# Nanobody design review: limonene-1,2-epoxide hydrolase

The nanobody covers a patch of bacterial limonene-1,2-epoxide hydrolase made up of one face of a helix, a neighboring loop and the C-terminal tail. In the starting design, CDR3 reaches all three, CDR2 meets the helix and tail, and two framework residues form salt bridges along the helix.

Target sequence: MTDTKEASEKLVRDFLGSWQGRSLETICSGFADNAVYRNVPVKPIEGIAAIRAIFQAFLDAFSDAKLDILALAAEPGLVLVERIDYFTMTDGRKVVLPVTGVFEVNNGKITRFSDYFDLADFERQSGIKL

Starting nanobody: EVQLVESGGGLVQPGGSLRLSCAASGRTISDLSMAWFRQAPGQEREFVAGINGRIGIKLYADSVRGRFTNSRDNSKNTLYLQMNSLRAEDTAVYYCAAKDIDSGLTDLLGPEYYYWGQGTLVTVSS

Computed backbone of the complex, before any changes:
Amino acid sequence: MTDTKEASEKLVRDFLGSWQGRSLETICSGFADNAVYRNVPVKPIEGIAAIRAIFQAFLDAFSDAKLDILALAAEPGLVLVERIDYFTMTDGRKVVLPVTGVFEVNNGKITRFSDYFDLADFERQSGIKL
Amino acid sequence: EVQLVESGGGLVQPGGSLRLSCAASGRTISDLSMAWFRQAPGQEREFVAGINGRIGIKLYADSVRGRFTNSRDNSKNTLYLQMNSLRAEDTAVYYCAAKDIDSGLTDLLGPEYYYWGQGTLVTVSS
């Protein structure tokens, strides 16, 4: 089945928007079992089980998350997104992080998700070491 | 040069608890990222829980979150896994593993664990 531009864009927009709902099942629902997730400054995470573990760790660390899309370009099976991520940490700190993400989509599922951002800026604002 | 020795496995009824220990020698555990893995018969080895020795960041597999707690005692150079609300599917050989600290949260799931214990069997059966 061909992943259209429109279907790929919708899948990615749904994923990014789902973080405010704080449901791990919803957040992960768009991912393939063998997906590769990478915060590009650090090593990739392979497979849905590992991705779920990392996403749950983020949900535990953030009391709120909003991923605000600034620009998006889509092709069949490929979506590039410029966004600003707004996190509130459980201790009340606020994080504002510009991020660019690359998504590959195959057979209606995200197979690759790579985020590019300033690691030092994220770690300084959030207190998290990736 | 790092030796890891697991203990605390055994037979327990469903809903019961066990505490596993992993005594480390050769290096201080505050300089290591350490994790528990498990392997049931006929299954692939899977990550259970990890802890970064320097920062204390913890990570859990979805299947054990809320039931298992990873911790450490630096004075005894020992990593612990408290396992509560045990289920039949938790039956496995549990392995302690360690590697040099490279990064934080995401490094705990990497495949590059260099030091491994011999394992301790946990059987959950009525």

The structures and every effect on binding described here come from computational prediction, not from measurement. Residues are numbered sequentially along each chain, not by an antibody scheme. All mutations are in the binder, and each design is made from and compared with the running best, initially the starting nanobody.

Design 1. Asp107Leu/Leu109Trp changes two CDR3 residues: Asp107 grazes target Lys43 and Leu130, while Leu109 rests against target Ile45, Ala50 and Ile54. Predicted affinity decreases, and the starting design stays. The binder has no reliable placement, so new contacts cannot be assigned. Tryptophan may crowd the space between loop and helix, but losing the aspartate could also matter.

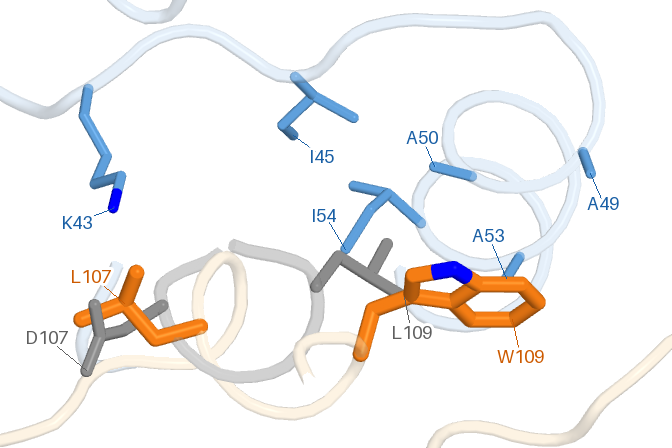
Asp107Leu/Leu109Trp near target Lys43, Ile45, Ala50 and Ile54, with old side chains in gray, new ones in orange and target residues in blue. Dashes in these pictures mark polar contacts in a single prediction; some don't hold up in repeat predictions, and the text doesn't count them.

Design 2. In Ile29Leu/Ile57Leu/Asp102Asn, Ile29 of CDR1 has no steady partner, Ile57 of CDR2 brushes target Lys129, and Asp102 of CDR3 forms a salt bridge with target Lys43. The set is predicted to be tolerated, with no clear change, and is not carried forward. Leu29 remains out of contact, Leu57 skims target Ala57 and Ala61, and Asn102 hydrogen-bonds through its backbone to target Lys129. Binder positions 102 and 112 both lose their bridges to target Lys43, which suggests that these are dispensable or compensated.

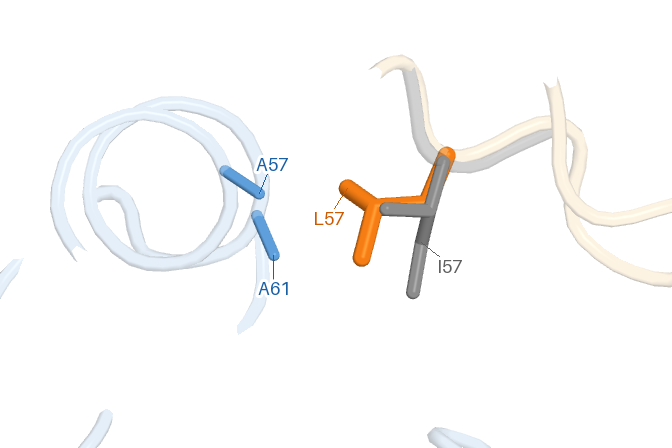
Ile57Leu beside target Ala57 and Ala61, with the old binder laid onto the new pose.

Design 3. Ile57Leu/Ser103Gly/Gly104Pro repeats the CDR2 mutation and alters two CDR3 residues at target Leu130, which Ser103 touches lightly and Gly104 holds by a backbone-to-backbone hydrogen bond. The result is a large predicted loss. No dependable bound arrangement emerges. Proline lacks an amide hydrogen and restricts the backbone, so it may distort the loop, though this design does not isolate it.

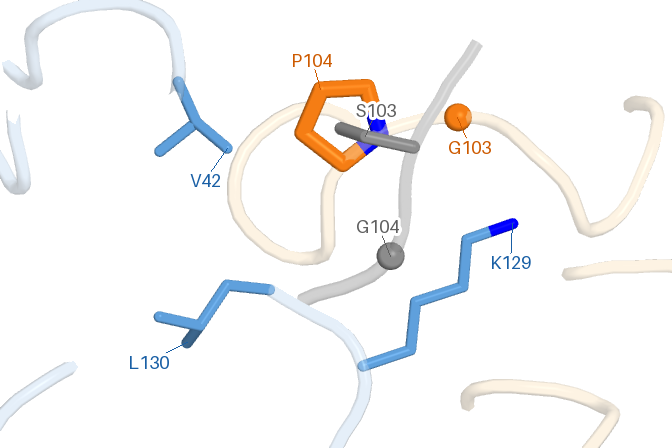
Ser103Gly/Gly104Pro with target Val42, Lys129 and Leu130.

Design 4. Leu59Val/Ser103Glu/Leu109Ile replaces the serine near the tail and two leucines on the helix, including CDR2 Leu59, which lies against target Ala53 and Ile54. The modelled interaction gets weaker. The binder's position becomes uncertain. Beta-branched side chains may fit the helix less well than these leucines, or the added charge may be responsible.

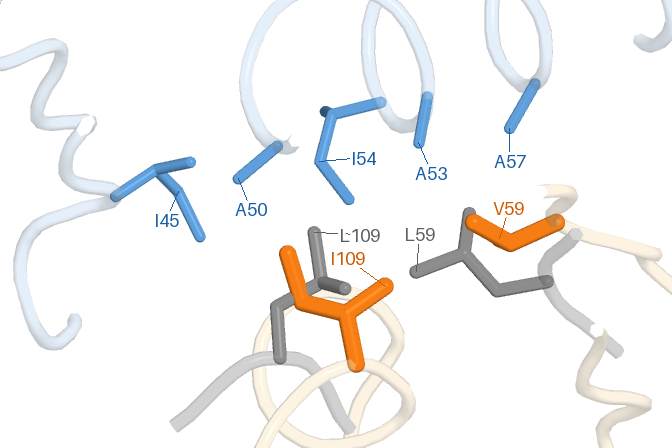
Leu59Val and Leu109Ile with target Ile45, Ala50, Ala53 and Ile54.

Design 5. Ile57Gln/Leu59Gly exchanges two hydrophobic CDR2 residues, the first just reaching target Lys129 and the second covering target Ala53 and Ile54. This is a much poorer predicted binder. It has no well-defined pose, plausibly because the pair removes nonpolar surface from the helix-facing side of CDR2.

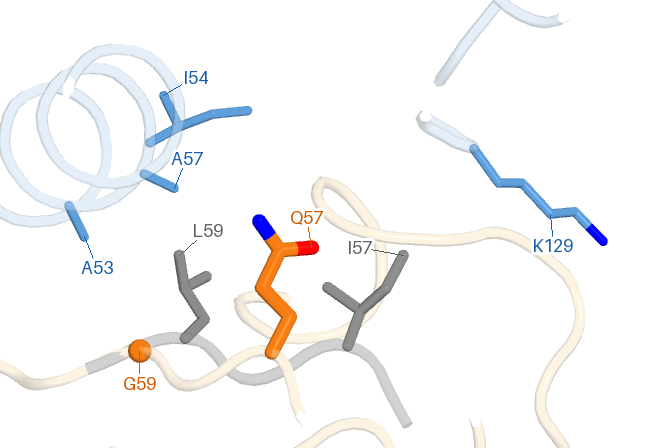
Ile57Gln/Leu59Gly with target Ala53, Ile54, Ala57 and Lys129.

Design 6. Gly104Ser/Asp107Ala changes the glycine bonded to target Leu130 and the aspartate at the edge of target Lys43. Predicted affinity decreases sharply. The complex is too uncertain to read contacts from. Even a small side chain at 104 may disturb CDR3, but the two effects cannot be separated.

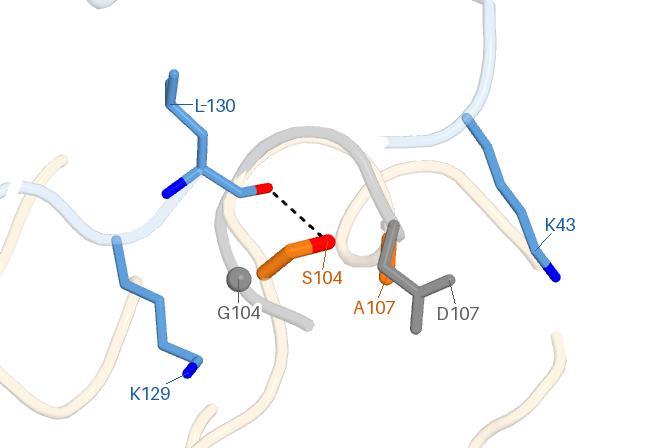
Gly104Ser/Asp107Ala with target Lys43, Lys129 and Leu130.

Design 7. Gly104Pro/Thr106Arg replaces two residues that hydrogen-bond to the backbone of target Leu130; Thr106 also sits against target Val42 and Ile45. The pair is predicted to be damaging. No convincing pose remains. A stiffened loop and a long, charged side chain at a nonpolar site are both possible causes.

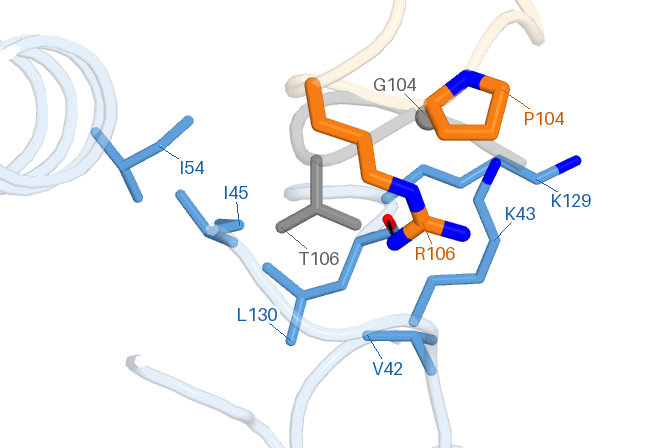
Gly104Pro/Thr106Arg with target Val42, Lys43, Ile45 and Leu130.

Design 8. Gly104Glu changes only the glycine whose backbone pairs with target Leu130. The modelled interaction gets much weaker. The binder cannot be placed reliably, and here position 104 alone is responsible, perhaps through bulk, charge or reduced backbone freedom.

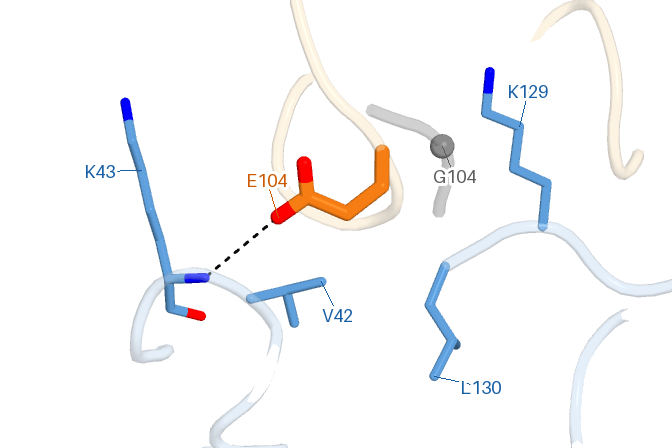
Gly104Glu with target Val42, Lys43, Lys129 and Leu130.

Design 9. Gly104Gln puts a neutral side chain of similar size at the same contact with target Leu130. A large predicted loss follows. The pose is again unresolved, so negative charge is unlikely to be the main problem. More probably the loop needs glycine's small size or the backbone angles it permits.

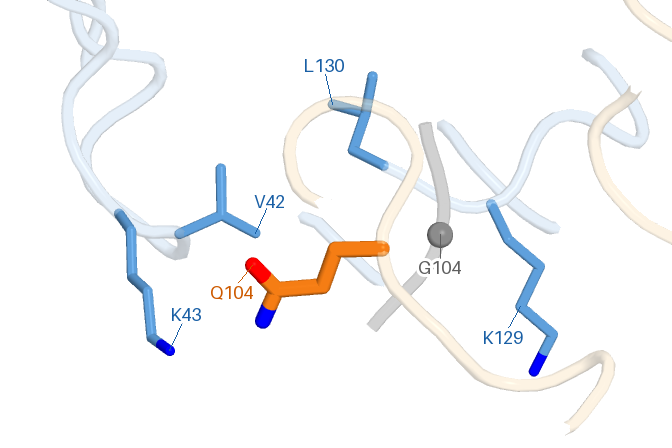
Gly104Gln with target Val42, Lys43, Lys129 and Leu130.

Design 10. Gly104Ser/Leu105His/Leu109Phe alters that glycine and two helix-facing CDR3 leucines. Leu105 nestles against target Ile54, Ala57 and Phe58 while its backbone pairs with target Lys129 and Leu130. The combination is predicted to be severely damaging. There is no trustworthy pose; rings may fit poorly where the leucines sit, although replacing the glycine could be enough.

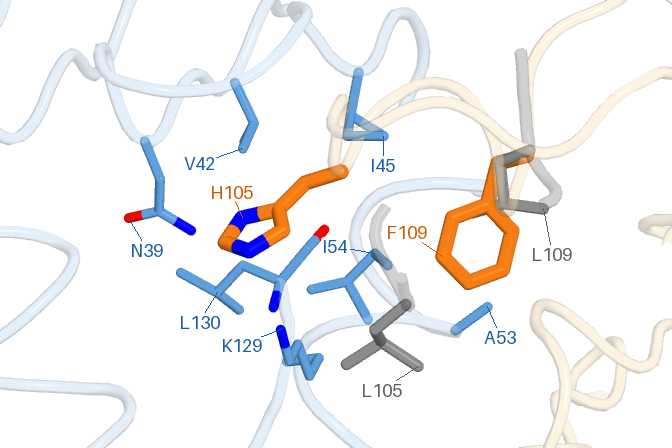
Leu105His and Leu109Phe near target Ile45, Ile54 and Leu130, with the variant laid onto the earlier design's pose.

Design 11. Leu59Arg replaces only the leucine lying on target Ala53 and Ile54. Predicted affinity decreases greatly. The binder finds no settled position, probably because this nonpolar patch offers a long, charged side chain little in return for lost hydration.

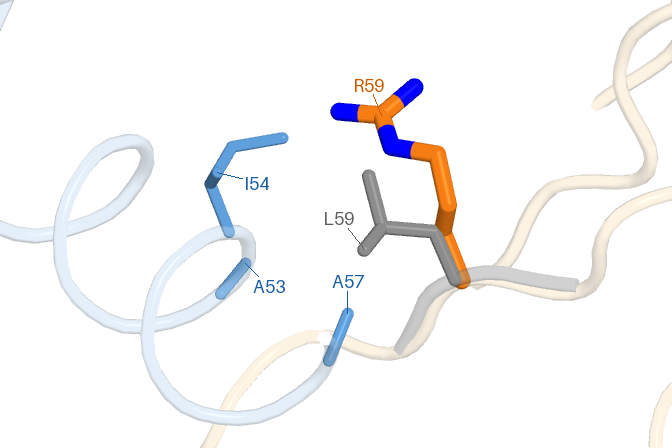
Leu59Arg near target Ala53, Ile54 and Ala57, with the variant laid onto the earlier design's pose.

Design 12. Leu59Lys/Leu105Val changes two leucines that share target Ile54. It is a far poorer predicted binder, leaving the starting design as the running best. Its contacts cannot be determined. Lysine may suffer as arginine does, and valine may fall short of the helix, but neither is tested alone.

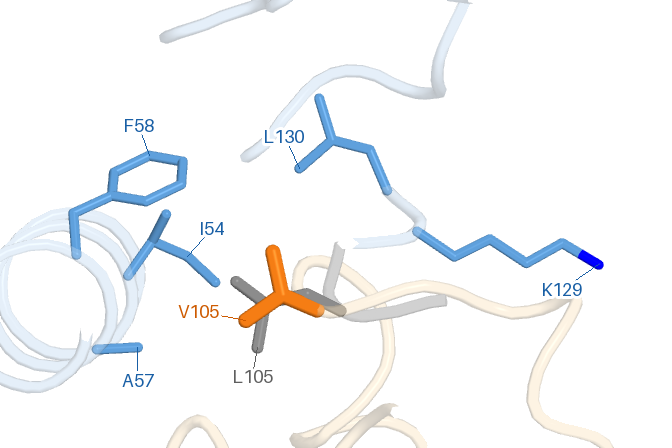
Leu105Val with target Ile54, Ala57, Phe58 and Leu130.

Design 13. Asn52Asp adds a negative charge at a CDR2 position with no consistent target contact. Predicted affinity increases, and this becomes the running best. Asp52 makes no steady contact either. Elsewhere, the backbone of binder Asp102 bonds to target Lys129, and binder Thr106 meets target Lys43. Binder Arg65 loses its bridge to target Asp60, Gly104 its bond to target Leu130, and Leu105 its contact with target Ala57. These shifts do not clearly explain the gain, which may be indirect.

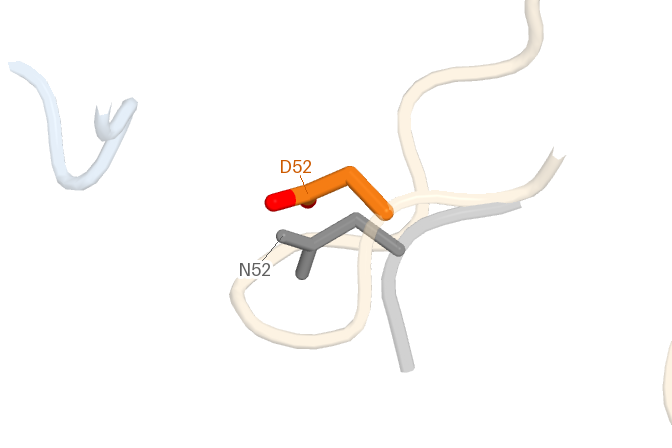
Asn52Asp, with the old binder laid onto the new pose and no target residue close enough to draw.

Design 14. Ile55Leu/Leu59Thr changes CDR2 where Ile55 now leans on target Ile128 and Leu59 on target Ala53 and Ile54. The pair is predicted to be advantageous and joins Asn52Asp in the running best. Leu55 contacts target Gly127 as well as Ile128, and Thr59 touches target Ala57 and hydrogen-bonds to the backbone of target Ala53. The backbones of binder Lys58 and Tyr60 gain bonds to target Asp60 and Gln56, respectively. CDR2 seems to fit more closely, though neither mutation can be credited alone.

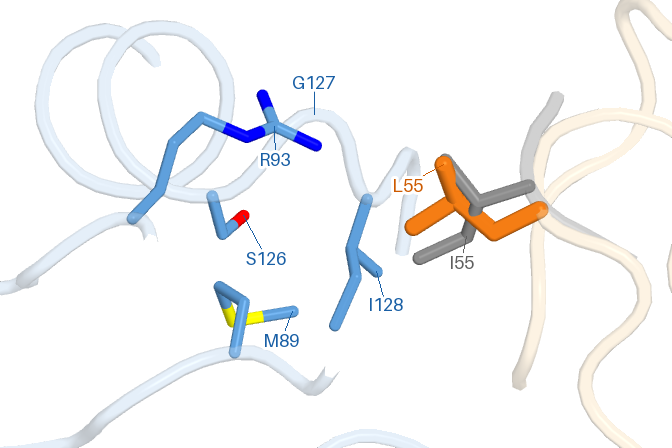
Ile55Leu with target Met89, Arg93, Ser126, Gly127 and Ile128.

Design 15. Gly104Pro replaces a glycine that now only grazes target Lys129 and Leu130. The modelled interaction gets far weaker, and the mutation is dropped. No reliable pose survives. Since the glycine's hydrogen bond is already absent, its value probably lies in loop shape or tight clearance.

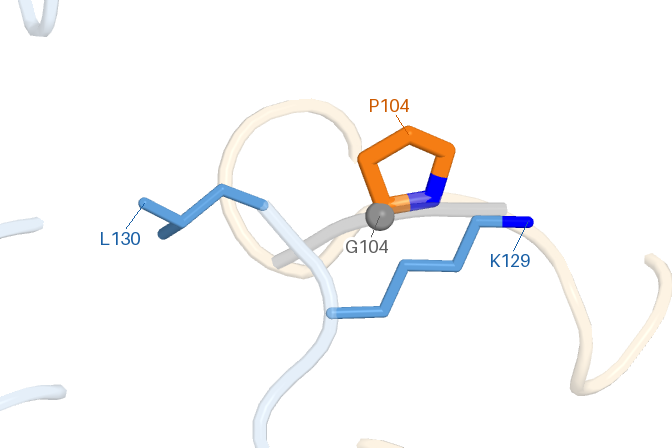
Gly104Pro with target Lys129 and Leu130.

Design 16. Ile57Leu moves the branch point of a side chain that now lies against target Ala57, Ala61 and Ile128. There is a predicted loss, so the running best stands. Leu57 keeps target Ala61 and Ile128 but no longer presses on target Ala57. Binder Lys58 and Thr59 lose their hydrogen bonds to the helix, while framework Asp62 and Arg65 gain contact with target Ala49 and Arg52, respectively. Isoleucine may support the particular arrangement that Thr59 uses.

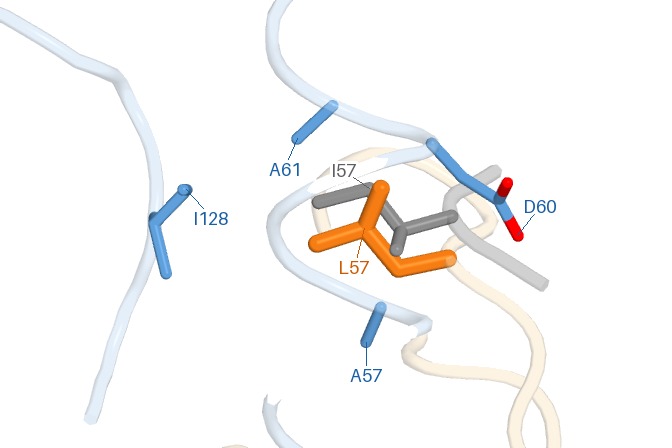
Ile57Leu with target Ala57, Asp60, Ala61 and Ile128.

Design 17. Thr59Tyr replaces the threonine that bonds to target Ala53 and touches target Ala57. Predicted affinity decreases steeply, and threonine stays. Tyr59 hardly reaches target Ala53, binder Tyr60 loses its packing against target Gln56, and binder Leu105 loses target Ile54. The ring is probably too large to lie here without displacing its neighbors.

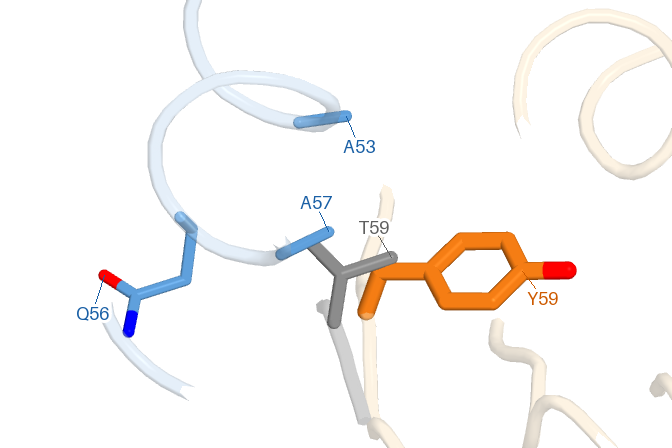
Thr59Tyr with target Ala53, Gln56 and Ala57.

Design 18. Ile57Leu/Thr59Leu/Thr106Phe changes both CDR2 residues on target Ala57, along with Thr106, which touches target Ile45 and bonds to the backbone of target Leu130. This is a better predicted binder and becomes the running best. Phe106 gives up the threonine's side-chain hydrogen bond, keeps the backbone pairing, and contacts target Tyr37, Val42, Ile45, Ile54 and Leu130. Leu59 returns to target Ala53 and Ile54, and Leu57 meets target Ala61 and Ile128. Binder Lys58 and Tyr60 lose their helix bonds, while the framework contacts of design 16 reappear. Filling a hydrophobic hollow plausibly outweighs the lost bonds, but no design isolates the phenylalanine.

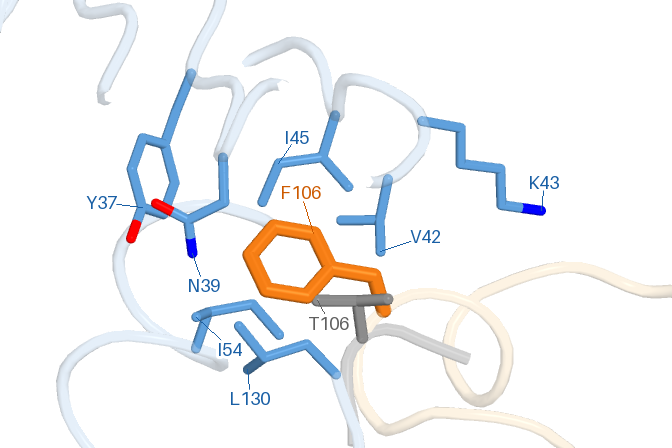
Thr106Phe with target Tyr37, Val42, Ile45, Ile54 and Leu130.

Design 18 is the best overall, a far better predicted binder than the start, with a confidently modelled interface. It carries Asn52Asp/Ile55Leu/Ile57Leu/Thr106Phe, with position 59 back at its original leucine.

Final nanobody: EVQLVESGGGLVQPGGSLRLSCAASGRTISDLSMAWFRQAPGQEREFVAGIDGRLGLKLYADSVRGRFTNSRDNSKNTLYLQMNSLRAEDTAVYYCAAKDIDSGLFDLLGPEYYYWGQGTLVTVSS

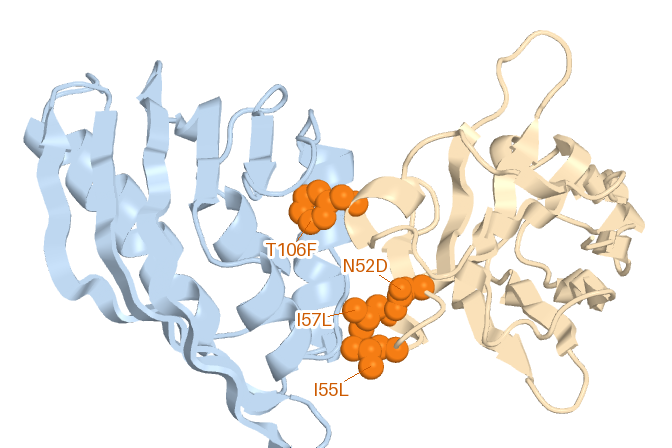
The whole final complex, with the target in pale blue, the binder in pale orange and side chains that differ from the start as orange spheres.

The predictions favor a binder whose CDR3 places hydrophobic side chains around target Ile45 and Ile54 while pairing its backbone with target Lys129 and Leu130. Binder Leu105, Phe106 and Leu109 form this core, although their mutations occur only in combinations. Glycine is strongly favored at binder position 104: glutamate, glutamine and proline each cause a large predicted loss alone, and no design replacing it holds level.

In CDR2, the predictions favor aliphatic residues at 55 and 57 against target Ile128, and a moderately sized, uncharged residue at 59 against the helix. Positions 57 and 59 may be coupled, since isoleucine is preferred beside Thr59 while the best design pairs two leucines. Aspartate is favored over asparagine at binder position 52 despite making no steady contact. At the rim, binder Asp62 and Asp107 form salt bridges with target Arg52 and Lys43, though other bridges disappear without a predicted penalty. The changes to avoid are any replacement of binder Gly104, long charged or aromatic side chains at 59 and, less certainly, departures from leucine at 105 and 109.